# Reshaping a minibinder against the arsenical resistance operon repressor

The target is the bacterial arsenical resistance operon repressor, a DNA-binding protein that regulates arsenic detoxification genes. Its site for the binder is mostly helical, with many hydrophobic side chains and several charged ones.

Target sequence: MKTNDAVDIFAALAQDTRLDVFRLLVKAHDPDPSKGGLPAGEIASRMGVAPATLSFHLKELARAGLLVSRKDGRSIIYRVQFEKVAAIANFLLEDCCEGRCGVCVSTSTPQAEAQAQTQTA

Starting minibinder, 74 residues: PSESEVKRIKSRFREKEGEIAEPVIRRVAADSGLEEEVDDEIARKTRRKMRLAKDDIFDIILKELAAKEEEEEQ

Modelled complex:
């Protein structure tokens, strides 16, 4: 991940509503890609904001790569994109640790593992 | 991860935050169309939000690491 990508992500999160939305989705996060997240209507209800206002902020978060969506029936469920979050965490730790802090986040490719399971199932 | 390792990570995170804080603040100010004098307030609030965002980032990572550790023990 490049410095500009990290700046984009933090700039997207450095707004009160977007930060609160992100935190809400963090609390609702599940490592299983088919679980977790929240429908946009639920997010708007919990945030107490107009749907149009929320839609704008969700688009800004998605442009930064922080959110992904899935269809669940007629609802669209938003959840945090873990791969992007792991990439920014590794970016922030890599320069400090030079890869040797002993706590550098390793993503053993949950996305690829989930795709492989989907192929065989 | 130990509490001591988490604290060390957060401390290093603060150092790295300082390296990217100015570009982030510039981006936020540009998005707001604000004057430079207002930048002190924007800068202070932006740095606070960056810290809060980092806490949430590590919360997700800890959830994923915990799930991975349980999988490995199985």
């Amino acid at each position: 991940m490049k410095t500009n990508d990290a700046v984009d992500i933090f700039a997207a999160l450095a707004q009160d509503t977007r930060l609160d939305v992100f935190r809400l989705l963090v609390k609702a996060h599940d490592p299983d890609p088919s679980k977790g997240g929240l429908p946009a209507g639920e997010i708007a209800s919990r945030m107490g904001v107009a749907p149009a206002t929320l839609s704008f902020h969700l688009k800004e978060l998605a442009r930064a790569g922080l959110l992904v969506s899935r269809k669940d029936g007629r609802s669209i469920i938003y959840r945090v994109q873990f791969e992007k979050v792991a990439a920014i965490a590794n970016f922030l730790l890599e320069d400090c640790c030079e890869g040797r802090c002993g706590v550098c986040v390793s993503t053993s490719t949950p996305q690829a593992e989930a795709q492989a399971q989907t192929q065989t199932a | 991860p130990s509490e001591s390792e988490v604290k060390r990570i957060k401390s290093r995170f603060r150092e790295k935050e300082g390296e990217i804080a100015e570009p982030v603040i510039r981006r936020v100010a540009a998005d707001s169309g604000l004057e430079e004098e207002v930048d002190d307030e924007i800068a202070r609030k932006t740095r606070r939000k960056m810290r809060l965002a980092k806490d949430d980032i590590f919360d997700i990572i800890l959830k994923e690491l915990a799930a991975k550790e349980e999988e490995e023990e199985q």

Binder helix 1 lies against target V7, F10, F91 and L92, while helix 2 runs past target F10, L19, F22 and F82. Salt bridges join binder K16, R27, K49 and D56 to target D95, D8, D16 and R23, respectively.

All structures and outcomes here are computed predictions, with no experimental check. Each variant is built on and compared with the baseline, the best design so far.

## Contacts along both helices

The first variant, F13M+K16R+I60L, leaves predicted binding essentially unchanged. In helix 1, M13 keeps the phenylalanine's contact with target L92 and adds L93, while R16 shifts the salt bridge from target D95 to E94 and hydrogen-bonds to the F91 backbone. In helix 2, L60 adds target V85 to its neighbours. The new contacts bring no net benefit, and the starting design remains the baseline.

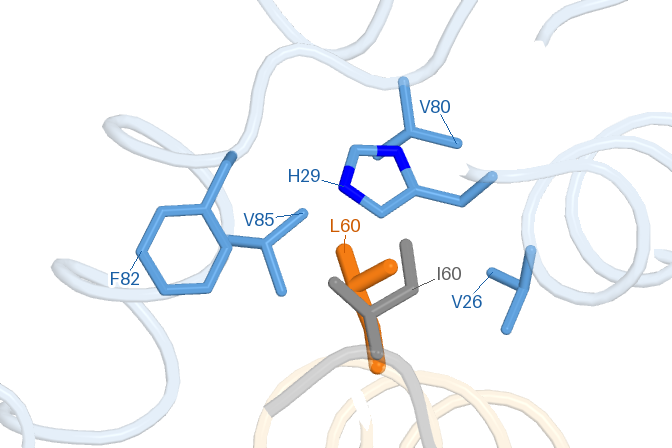
I60L, with the old side chain in gray, the new one in orange, and target V26, H29, V80, F82 and V85 in blue. Only one of the repeated predictions is pictured each time, with dashes for its possible hydrogen bonds; the text goes by what most predictions agree on, which may be fewer bonds.

With K49L in helix 2, the design is about as likely to bind, by the model. Leucine still rests against target A14, Q15 and L19 but cannot form the salt bridge to D16. Binder K45 takes up that pairing, which may offset the loss.

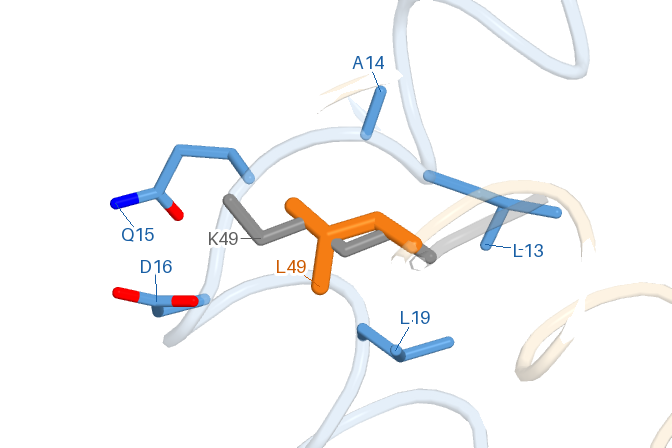
K49L beside target A14, Q15, D16 and L19.

M50K+I61M, also in helix 2, greatly reduces predicted binding. In the baseline, M50 touches target F10, and I61 meets target V85, A89 and V105. The variant cannot be placed reliably, so its contacts are unknown. A charge on a hydrophobic surface is a plausible cause, but either substitution could be responsible.

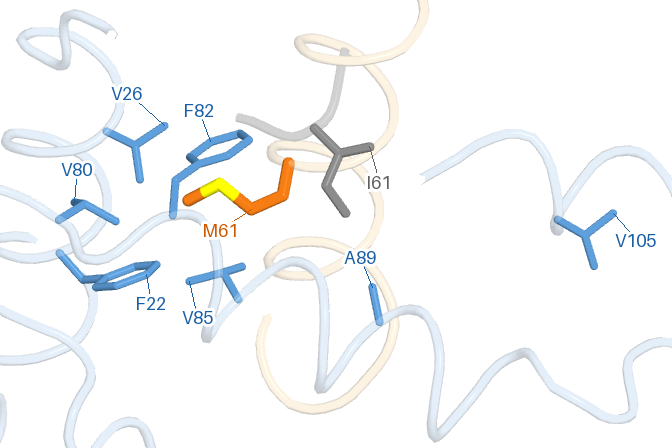
I61M with target F82, V85, A89 and V105.

I20H makes the design far less likely to bind, by the model. This helix 1 isoleucine sits against target F10 and F91, and with histidine no dependable arrangement of the complex emerges. A flat, polar ring probably suits this spot much less than an aliphatic side chain does.

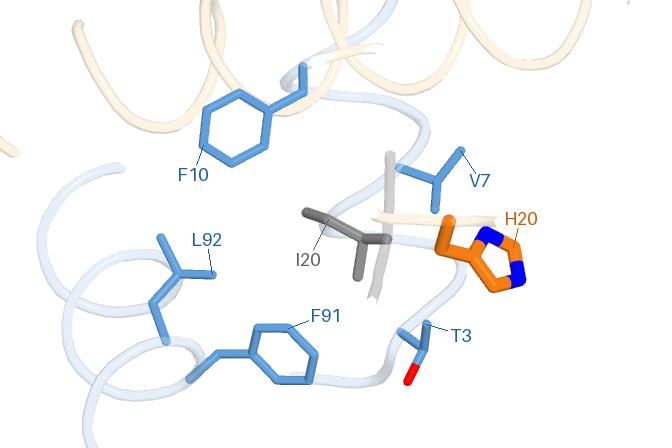
I20H, laid onto the earlier design's pose, near target V7, F10, F91 and L92.

K16R alone makes no appreciable difference to predicted binding. Like lysine, arginine lays its long chain against target F91 and L92 and pairs its charge with D95. The two appear interchangeable here, and the starting design is retained.

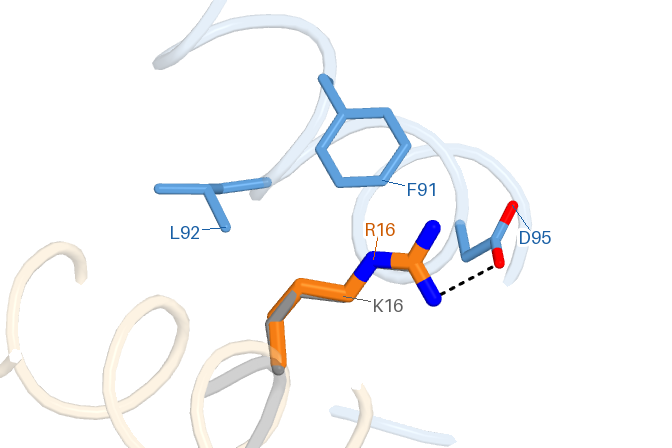
K16R with target F91, L92 and D95, the old binder laid onto the new pose.

## Around target F10 and L92

F13M+K54V improves predicted binding and becomes the baseline. Where binder F13 reaches only target L92, the flexible methionine spreads across A89, L92 and L93. In helix 2, V54 keeps the lysine's contact with target F10 while removing a charge from that hydrophobic neighbourhood. Either change could help, and since F13M also appears in the neutral first variant, its own contribution is uncertain.

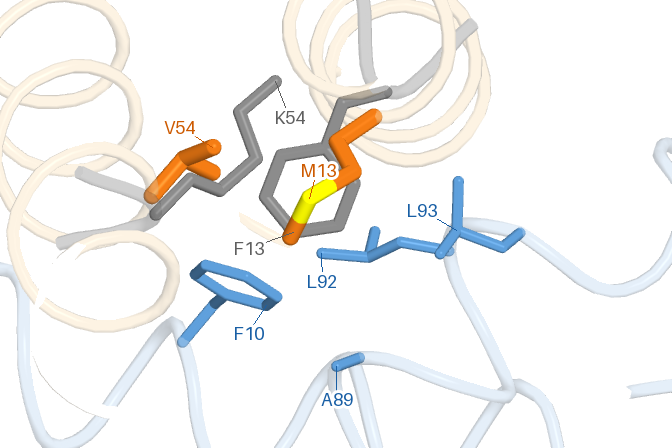
F13M+K54V with target F10, A89, L92 and L93.

With E17A in helix 1, the design is more likely to bind, by the model, and the substitution is carried forward. Glutamate only grazes target L92, and alanine lies at the very edge of contact with F10 and L92. Nearby, binder I20 gains target A6 and V7, while binder K16 loses target F91. Removing a carboxylate beside nonpolar residues may let the helix settle more favorably, so even a marginal contact position can matter.

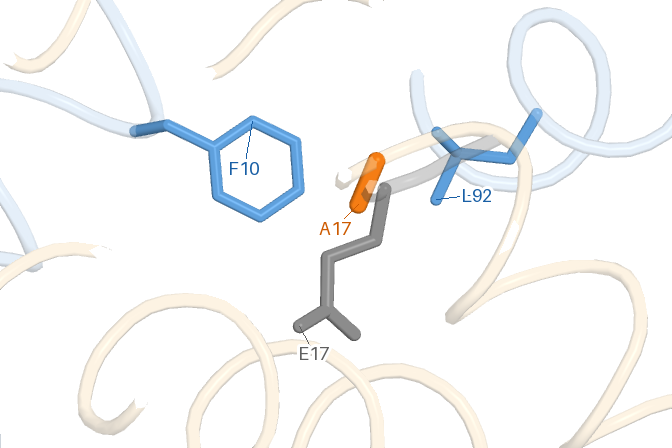
E17A near target F10 and L92.

A53R+I57M, in the middle of helix 2, sharply reduces predicted binding. R53 keeps alanine's contacts with target F10 and L13, adding L19 and a hydrogen bond to the L13 backbone. However, M57 loses the isoleucine's contact with target F10, and binder L52 comes away from target L19. The bulky arginine may crowd a close fit, although its effect cannot be separated from the methionine's.

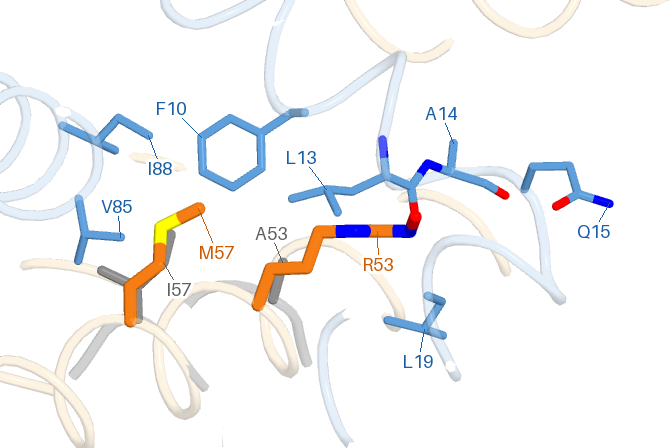
A53R+I57M among target F10, L13, L19, V85 and I88.

## The patches at target D16 and F82

Under R12E+K49R, predicted binding stays about level, and neither substitution is kept. Position 12 in helix 1 touches target C96 with either charge. R49 preserves the salt bridge to target D16 and the packing against A14, Q15 and L19, so the chemistry there changes little.

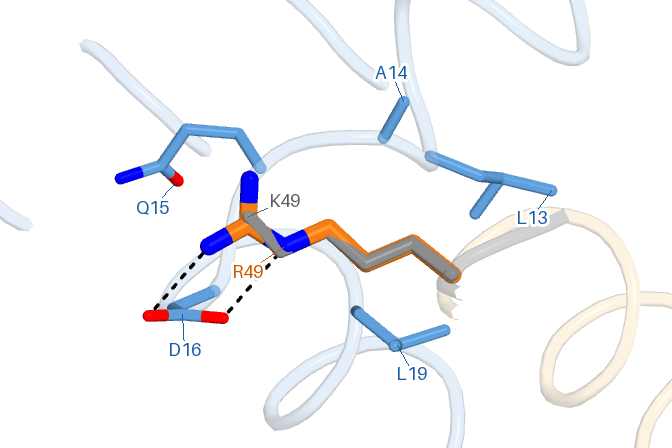
K49R beside target A14, Q15, D16 and L19.

I60L on its own improves predicted binding and joins the baseline. Isoleucine at this stage contacts target V26, H29, V80 and V85; leucine, branching farther from the backbone, keeps these and also reaches F82. The same substitution is part of the neutral first variant, where the isoleucine it replaces already touches target F82. Its value therefore seems to depend on the surrounding sequence.

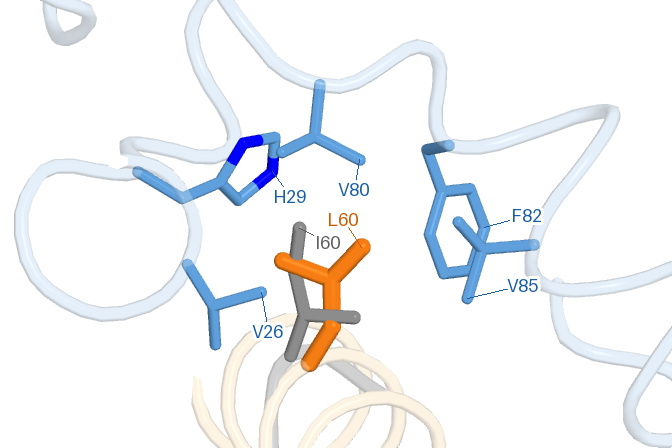
I60L among target V26, H29, V80, F82 and V85.

K49P leaves the design less likely to bind, by the model. Proline holds on to target A14 and L19 but gives up Q15 and the D16 salt bridge, and binder A53 and V54 both lose target F10. Since leucine is tolerated here, losing the charge is unlikely to be the whole explanation. Proline lacks the backbone NH used in helical hydrogen bonds and probably distorts helix 2.

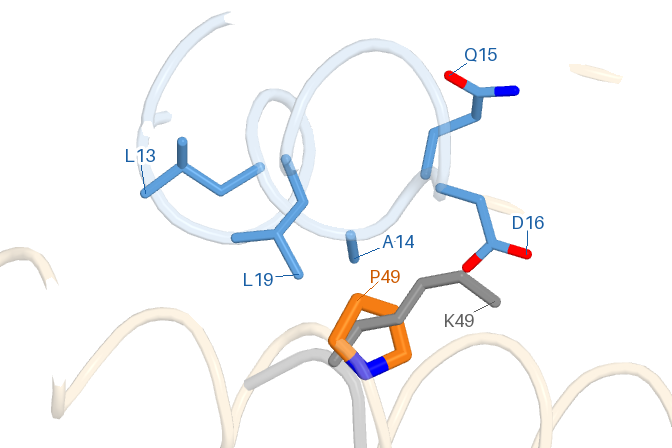
K49P with target A14, Q15, D16 and L19.

Toward the end of helix 2, I61V+E64M+L65M improves predicted binding, giving a new baseline. The smaller V61 touches target V105 in place of F82, V85, A86 and A89. M64 trades glutamate's hydrogen bond to target H29 for packing against that residue, and keeps P31 and F82. Position 65 has no consistent target contact before or after. Methionine plausibly suits the ring-shaped side chains around position 64, but the gain belongs to the three substitutions together.

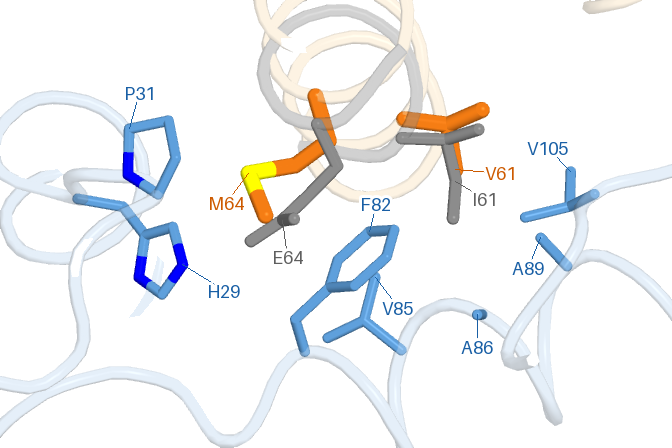
I61V+E64M with target H29, P31, F82, V85, A89 and V105.

## The target's H29 loop and the flanking helices

K63R has little effect on predicted binding and is not adopted. This helix 2 lysine hydrogen-bonds to the backbone of target V26, K27 and H29, whereas arginine reaches only V26. The full set of bonds appears dispensable.

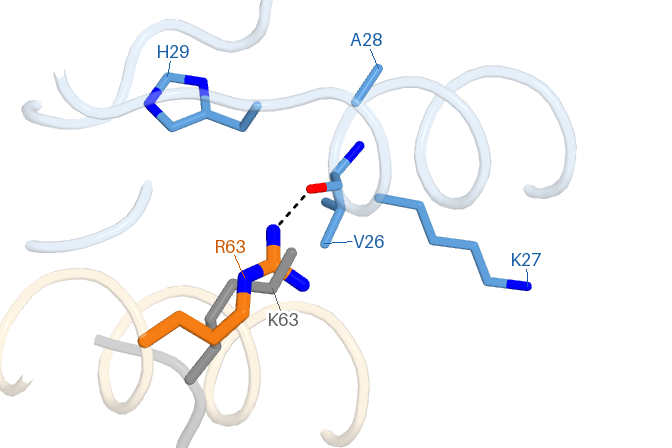
K63R beside target V26, K27, A28 and H29.

With E5L+V6K+I20L in helix 1, predicted binding is much the same, so the baseline stands. Positions 5 and 6 start without stable target contacts, and L5 merely brushes target V103. L20 keeps target A6 and F10 while exchanging V7 for F91. Set beside the histidine result, this suggests that position 20 needs aliphatic character more than one exact shape.

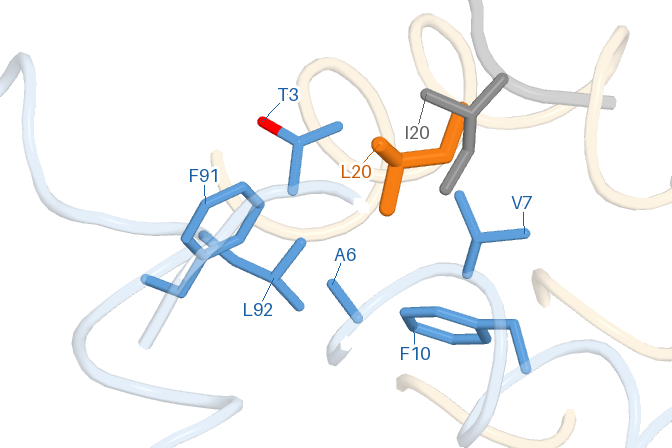
I20L among target A6, V7, F10 and F91.

D56S+L60V in helix 2 makes binding much less likely, by the model. Serine still touches target F22 but loses the salt bridge and packing with R23. The shorter V60 retains target V26 and V85 and no longer reaches H29, V80 or F82. Binder K63 and M64 also lose target H29. A charge pair and hydrophobic packing disappear together, so their shares of the loss are unknown.

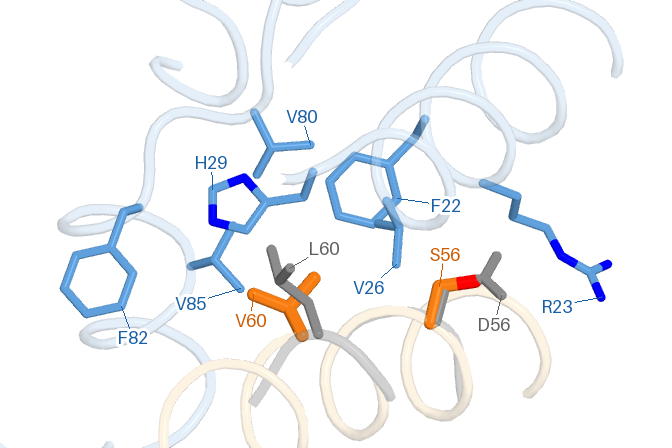
D56S+L60V with target F22, R23, V26, H29, V80, F82 and V85.

L62V reduces predicted binding and is set aside. Neither residue at this helix 2 position makes lasting contact with the target, so the contacts do not explain the result. Valine's weaker tendency to form helices is one possibility.

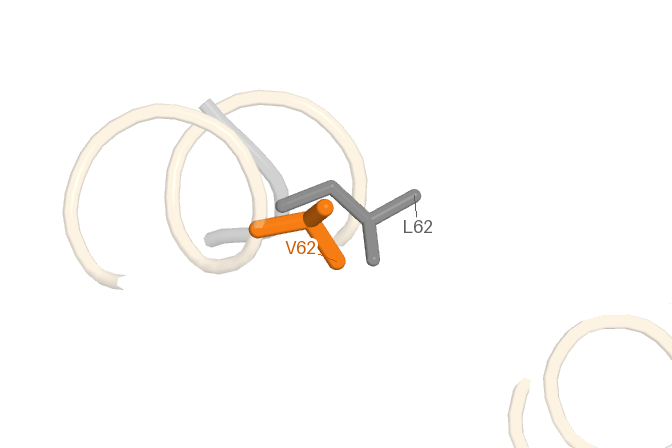
L62V, with no target residue near enough to be drawn.

## The interface as a whole

The best design carries F13M+E17A+K54V+I60L+I61V+E64M+L65M. Its predicted binding is greatly improved over the start, and its interface is modelled with confidence.

Final sequence: PSESEVKRIKSRMREKAGEIAEPVIRRVAADSGLEEEVDDEIARKTRRKMRLAVDDIFDLVLKMMAAKEEEEEQ

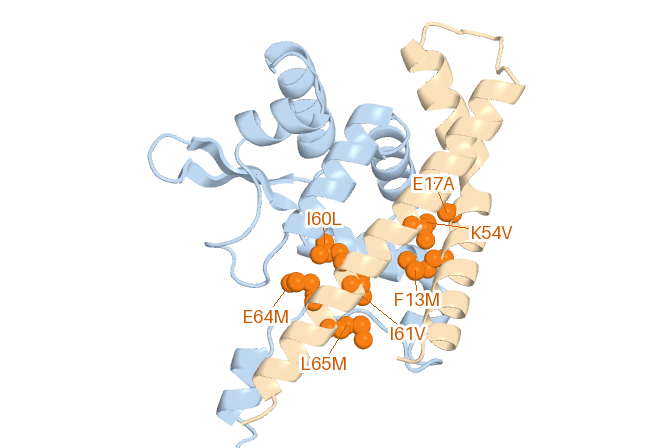
The final complex, with the target in pale blue, the binder in pale orange and side chains that differ from the start as orange spheres.

The predictions favor a nonpolar surface around target F10, built from binder I20, V24, M50, A53, V54 and I57, with a small, uncharged residue at position 17. On the binder's flanks, they favor methionine at 13 against target L92 and L93, leucine at 60 between target V26 and F82, and V61 and M64 as part of a combination with M65.

Charged residues complete the modelled interface: binder R27, K49 and D56 pair with target D8, D16 and R23. Binder position 49 also accepts arginine or leucine, and positions 16 and 63 take lysine or arginine.

The predictions argue against histidine at binder position 20, proline at 49 and valine at 62. They also disfavor the paired changes that bring charge or bulk into the hydrophobic face, M50K+I61M and A53R+I57M, and the shortening of D56 and L60 together.